User: The target is a head-tail joining protein, or possibly one domain of it: METFFHFERLVEKYERPTTYTVETEGYRDPATGRWVPGVPDTSVRMVAVLPVDSQTIYQSGGRITSGERMLYTRYPLDVRGHIEYEGARWTIERFGDFTEYGDFYRYIARREATA

The starting binder is a nanobody: QVQLVESGGGPVEAGGSLRLSCAASGRTDSIKMVAWFRQAPGKEREFLSVLSWSNGGASIADSVKGRFTMSRDPAKITVYLQMNGLKPEDTAVYYCAATNRYELPLRTITLPMDDWGQGTQVTVSS

Where do they meet?

Expert: Numbering each chain sequentially, the nanobody's CDR2 lies against target residues Glu12 to Pro17. Its CDR3 runs along the target strand from Thr42 to Met46 and reaches Arg74 and Tyr75. All structures and outcomes here come from computation, not measurement.

User: Each mutant is built on the best design so far, the parent. Where does Leu104Gln land relative to it?

Expert: Far below, in the prediction. The backbone of Leu104 in CDR3 hydrogen-bonds to that of target Val44, but the mutant has no reliable placement. Glutamine could make the same bond, so the nonpolar side chain probably matters.

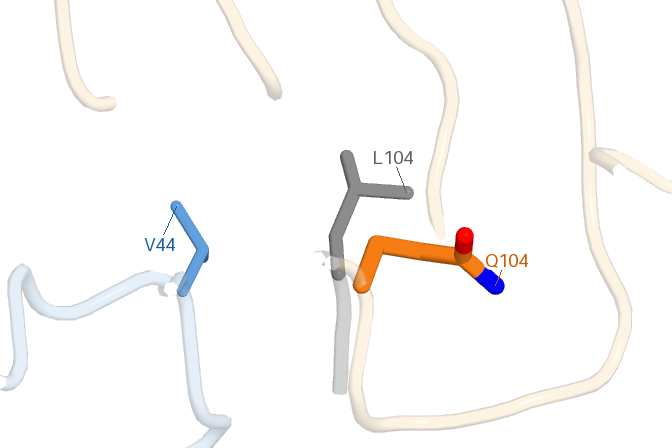
Leu104Gln beside target Val44, with the old side chain gray, the new one orange and target residues blue. Here and below, any dashes link polar atoms that lie close in one sampled model; some don't hold up in repeat predictions, and the text doesn't count them.

User: True or false: Val50Tyr is predicted to bind less tightly than the parent.

Expert: True, much less. Val50 in CDR2 rests against target Pro17 and Val44, and with tyrosine no dependable complex emerges. The ring may be too bulky there.

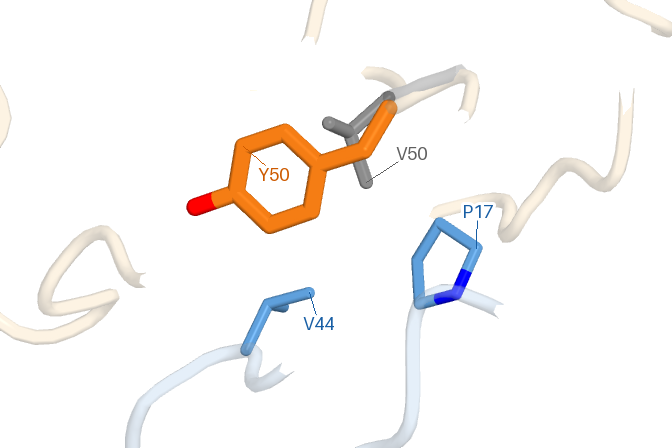
Val50Tyr with target Pro17 and Val44.

User: Does Leu104Asp hold onto the target as well as the parent?

Expert: No, its predicted hold is far weaker. The backbone bond to target Val44 gives way to an uncertain binding mode. As with glutamine, a polar group seems a poor replacement for leucine.

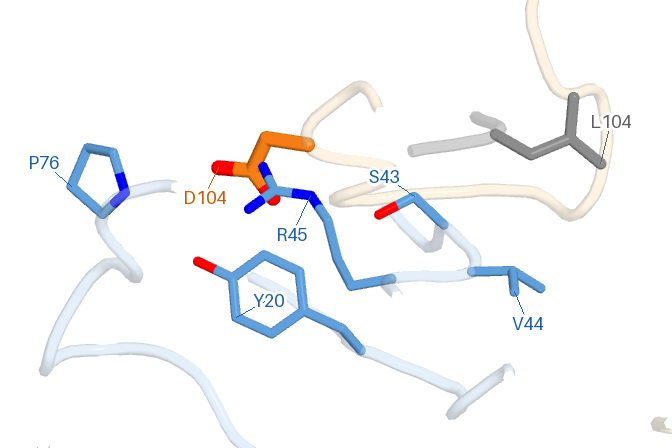
Leu104Asp overlaid on the parent's pose, with target Ser43, Val44 and Arg45.

User: Where does Ser52Arg land?

Expert: Far below the parent, as modelled. Ser52 in CDR2 nestles against target Pro17 and Met46, whereas the mutant finds no convincing fit. A long, charged side chain may not suit that nonpolar spot.

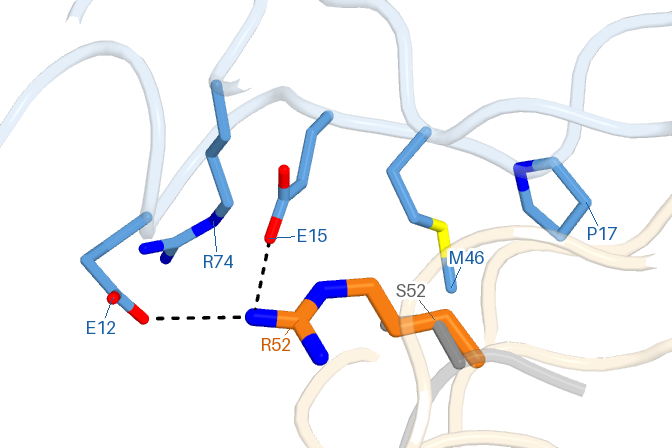
Ser52Arg with target Glu15, Pro17 and Met46.

User: True or false: Gly57Ala is expected to bind less tightly.

Expert: False; predicted binding is tighter, and it becomes the parent. Gly57 in CDR2 only grazes target Arg16 and Pro17, while alanine leans on Arg16. Its methyl plausibly fills a small gap and may steady the loop.

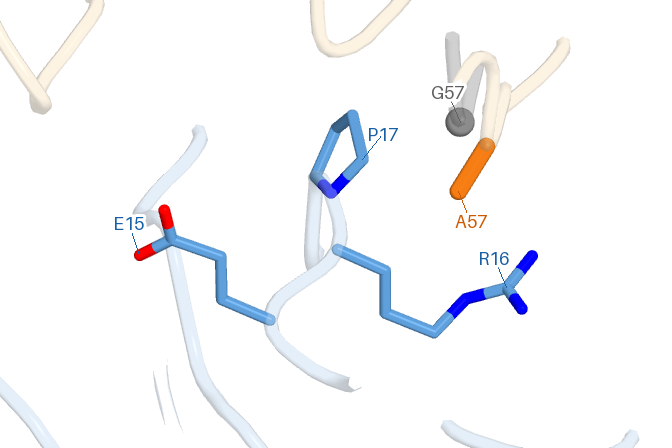
Gly57Ala with target Glu15, Arg16 and Pro17.

User: Does Ala58Glu + Ser59Phe + Pro105Ala hold on as well?

Expert: No, it is predicted to hold on less well. In CDR2, Ala58 has a backbone hydrogen bond to target Arg16, but Glu58 merely brushes Pro17. Phe59 keeps serine's contact with Pro17 and adds target Val44, while binder Val50 loses Val44 and Leu106 loses its packing against Thr42. Position 105 stays peripheral. The lost contacts may outweigh the gain, though no single substitution can be blamed.

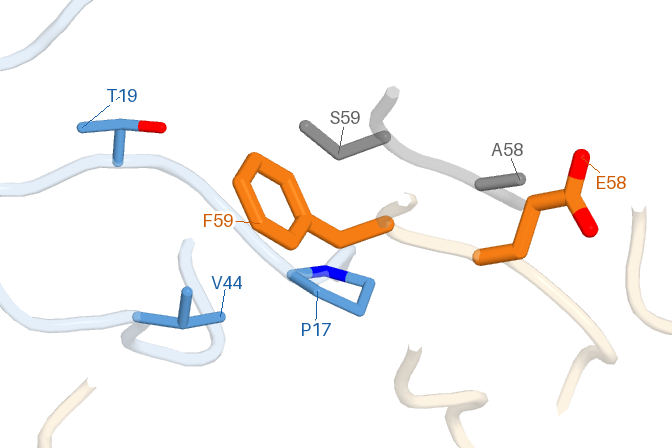
Ser59Phe and Ala58Glu with target Pro17, Thr19 and Val44.

User: Where does Ala57Asp land?

Expert: Below the parent, by prediction. Aspartate replaces alanine's packing against target Arg16 with a salt bridge, but binder Ala58 loses its backbone bond to that arginine. The charge pair apparently fails to repay what it displaces.

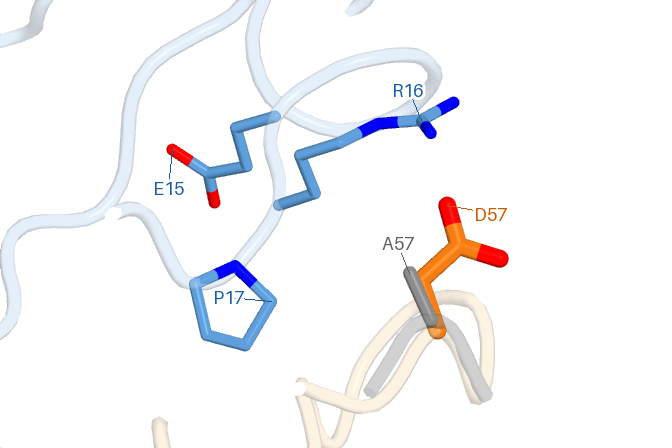
Ala57Asp with target Glu15, Arg16 and Pro17.

User: True or false: Val50Thr + Leu51Phe + Arg107Lys is predicted to bind less tightly.

Expert: True. Thr50 keeps target Pro17 but loses Val44, and Phe51 gives up leucine's faint touch on Pro17. In this parent, Arg107 of CDR3 hydrogen-bonds to the target's Pro40 backbone and forms a salt bridge with Asp41; lysine only skims them. Any of these losses could contribute.

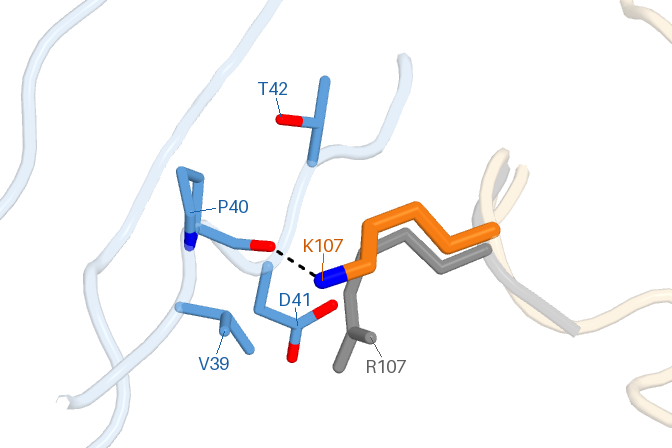
Arg107Lys with target Pro40, Asp41 and Thr42.

User: Does Leu104Ile hold on as well?

Expert: Yes, even better in the model, so it is the new parent. Both residues make the same backbone bond to target Val44, so the contacts don't explain the gain. Isoleucine stays nonpolar, and its branching may favor a strand-like backbone.

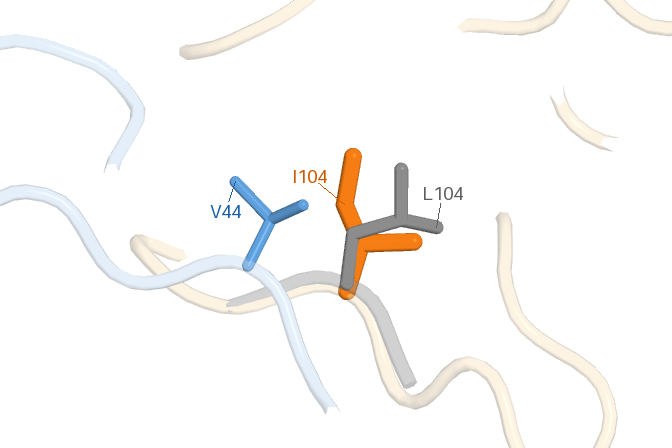
Leu104Ile with target Val44.

User: Where does Ser52Asp land?

Expert: Far below the parent in the calculation. Serine's fit against target Pro17 and Met46 is replaced by no trustworthy arrangement. Both charges now fare badly here, perhaps because burying either is costly.

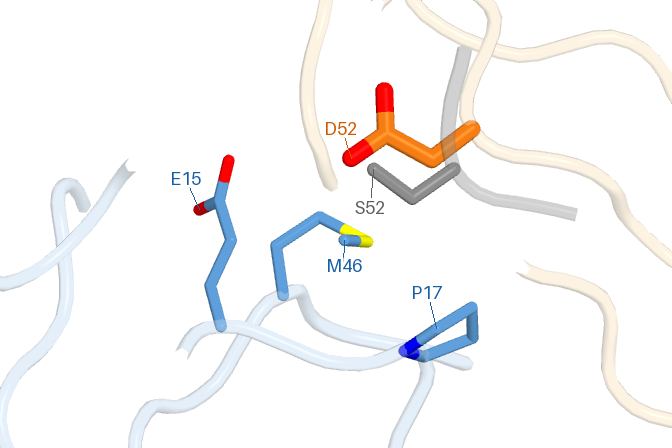
Ser52Asp with target Glu15, Pro17 and Met46.

User: True or false: Ser52Asn + Glu103Trp + Ile104Leu is expected to bind less tightly.

Expert: True, predicted binding is weaker. Asn52 keeps serine's contacts and adds a hydrogen bond to the target's Glu15 backbone. Trp103 in CDR3 lies against target Arg45 and Tyr75 but lacks glutamate's salt bridge to Arg45, and Leu104 retains the Val44 bond. Binder Tyr102 also loses a hydrogen bond to Arg74, and Arg107 its packing against Asp41. This mutant alone cannot separate the causes.

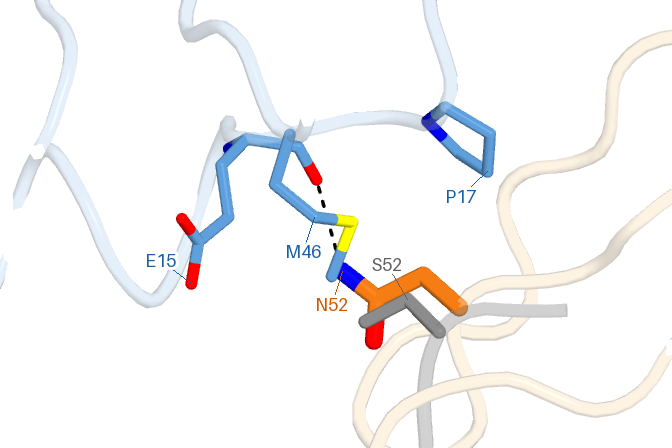
Ser52Asn with target Glu15, Pro17 and Met46.

User: Does Ser52Asn + Ser54Arg + Pro112Asp hold on as well?

Expert: Yes, and better, as predicted; all three carry forward. Asn52 again adds the Glu15 backbone bond. Ser54 in CDR2 hardly reaches the target, whereas Arg54 lies against Glu12 and forms a salt bridge with it. Position 112 has no lasting contact either way. Binder Met33 gains target Pro17, while Val50 loses Val44, Leu106 loses Ser43 and Tyr102 loses its Arg74 hydrogen bond. The new CDR2 bonds plausibly help, but the credit belongs to the set.

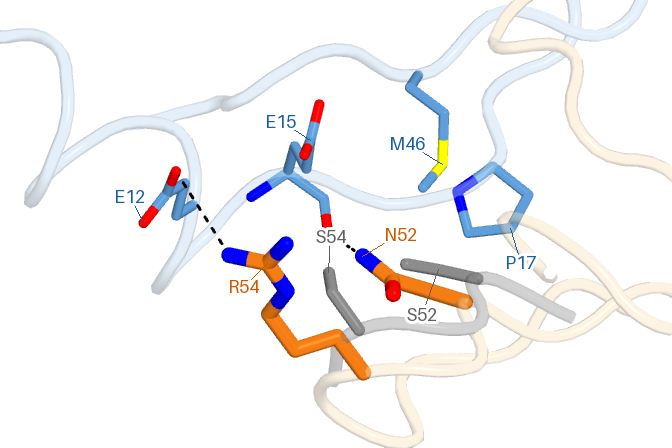
Ser52Asn and Ser54Arg with target Glu12, Glu15, Pro17 and Met46.

User: Where does Glu103Trp land?

Expert: On par in the prediction, and the parent stays. Both side chains lie against target Arg45 and Tyr75. The salt bridge to Arg45 disappears, so either it adds little or the broad ring compensates.

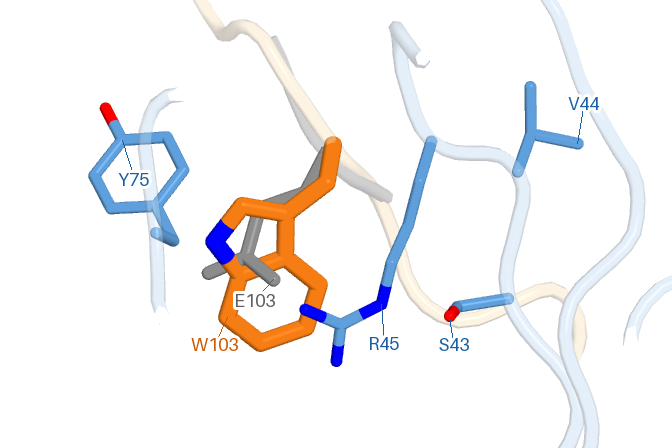
Glu103Trp with target Arg45 and Tyr75.

User: True or false: Ala58Trp + Tyr102Val + Ile104Ser is predicted to bind less tightly.

Expert: True, by a wide margin. In the parent, Ala58 bonds to target Arg16, Ile104 to Val44, and Tyr102 pairs its backbone with Met46 while nestling against Met46, Arg74 and Tyr75. The mutant has no credible docking. A polar residue at 104 fits the earlier pattern, but the other substitutions could matter too.

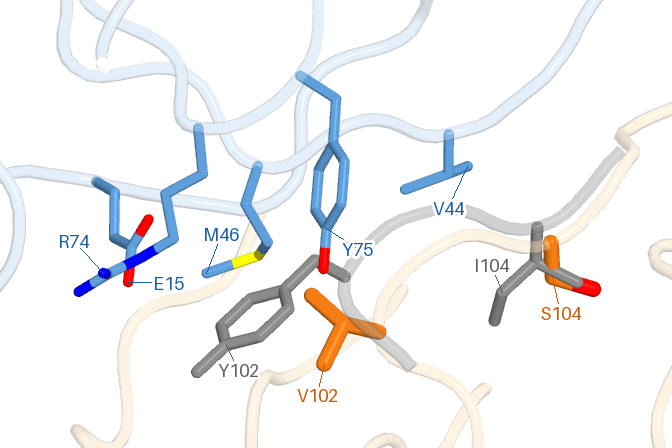
Tyr102Val and Ile104Ser with target Val44, Met46, Arg74 and Tyr75.

User: Does Ile104Leu hold on as well?

Expert: Yes, about as well in the model, and isoleucine stays. The backbone bond to target Val44 persists, and binder Val50 regains Val44 as Leu106 loses it. Isoleucine's earlier advantage seems to depend on the surrounding sequence.

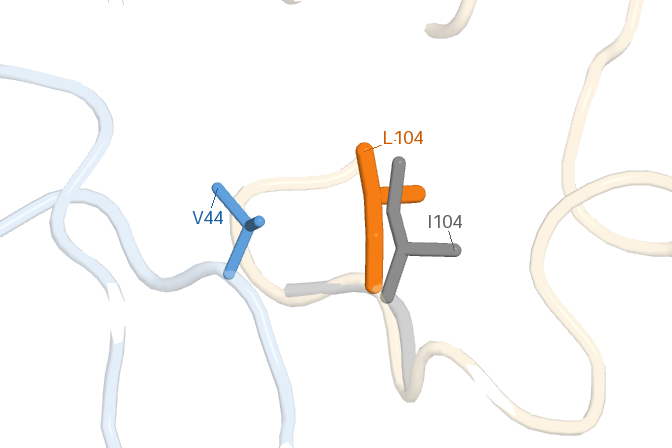
Ile104Leu with target Val44.

User: Where does Ser59Gly land?

Expert: Below the parent, as computed. Ser59 rests on target Pro17, glycine scarcely reaches it, and binder Met33 loses Pro17 too. Removing the side chain probably loosens the packing around that proline.

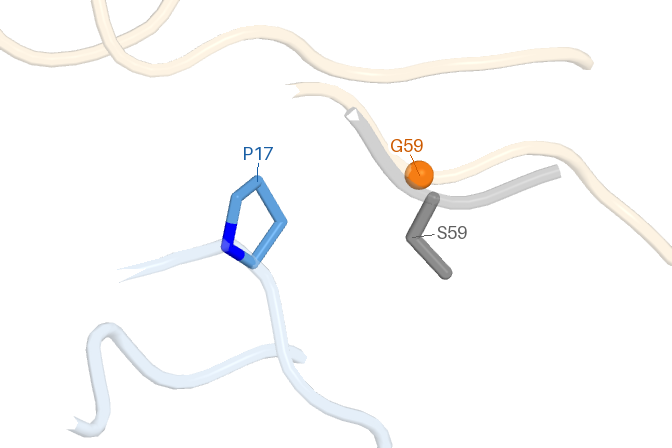
Ser59Gly with target Pro17.

User: Which design is best overall?

Expert: The one carrying Ser52Asn + Ser54Arg + Gly57Ala + Leu104Ile + Pro112Asp: QVQLVESGGGPVEAGGSLRLSCAASGRTDSIKMVAWFRQAPGKEREFLSVLNWRNGAASIADSVKGRFTMSRDPAKITVYLQMNGLKPEDTAVYYCAATNRYEIPLRTITLDMDDWGQGTQVTVSS

It is predicted to be far better than the start, though confidence in its interface is only moderate.

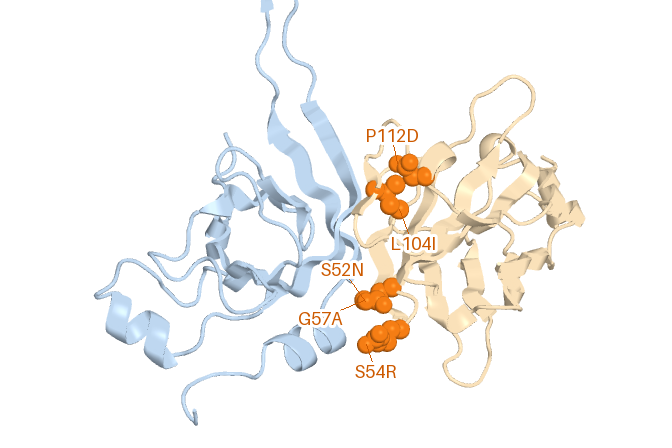
The final complex, with the target pale blue, the binder pale orange and side chains that differ from the start as orange spheres.

User: What does this target want from a binder?

Expert: The predictions favor a CDR3 that pairs with the target strand, bonding backbone to backbone from Tyr102 to Met46, Ile104 to Val44 and Leu106 to Thr42. Position 104 suits nonpolar isoleucine or leucine, while 103 accepts glutamate or tryptophan against target Arg45 and Tyr75.

Around target Arg16 and Pro17, they favor compact, uncharged binder residues: Val50, Ala57, Ala58 and Ser59. Asn52 and Arg54, reaching the target's Glu15 backbone and Glu12, are supported only together with Asp112.

They disfavor polar residues at 104, tyrosine at 50, either charge at 52, glycine at 59, and a salt bridge from 57 that costs the backbone bond at 58.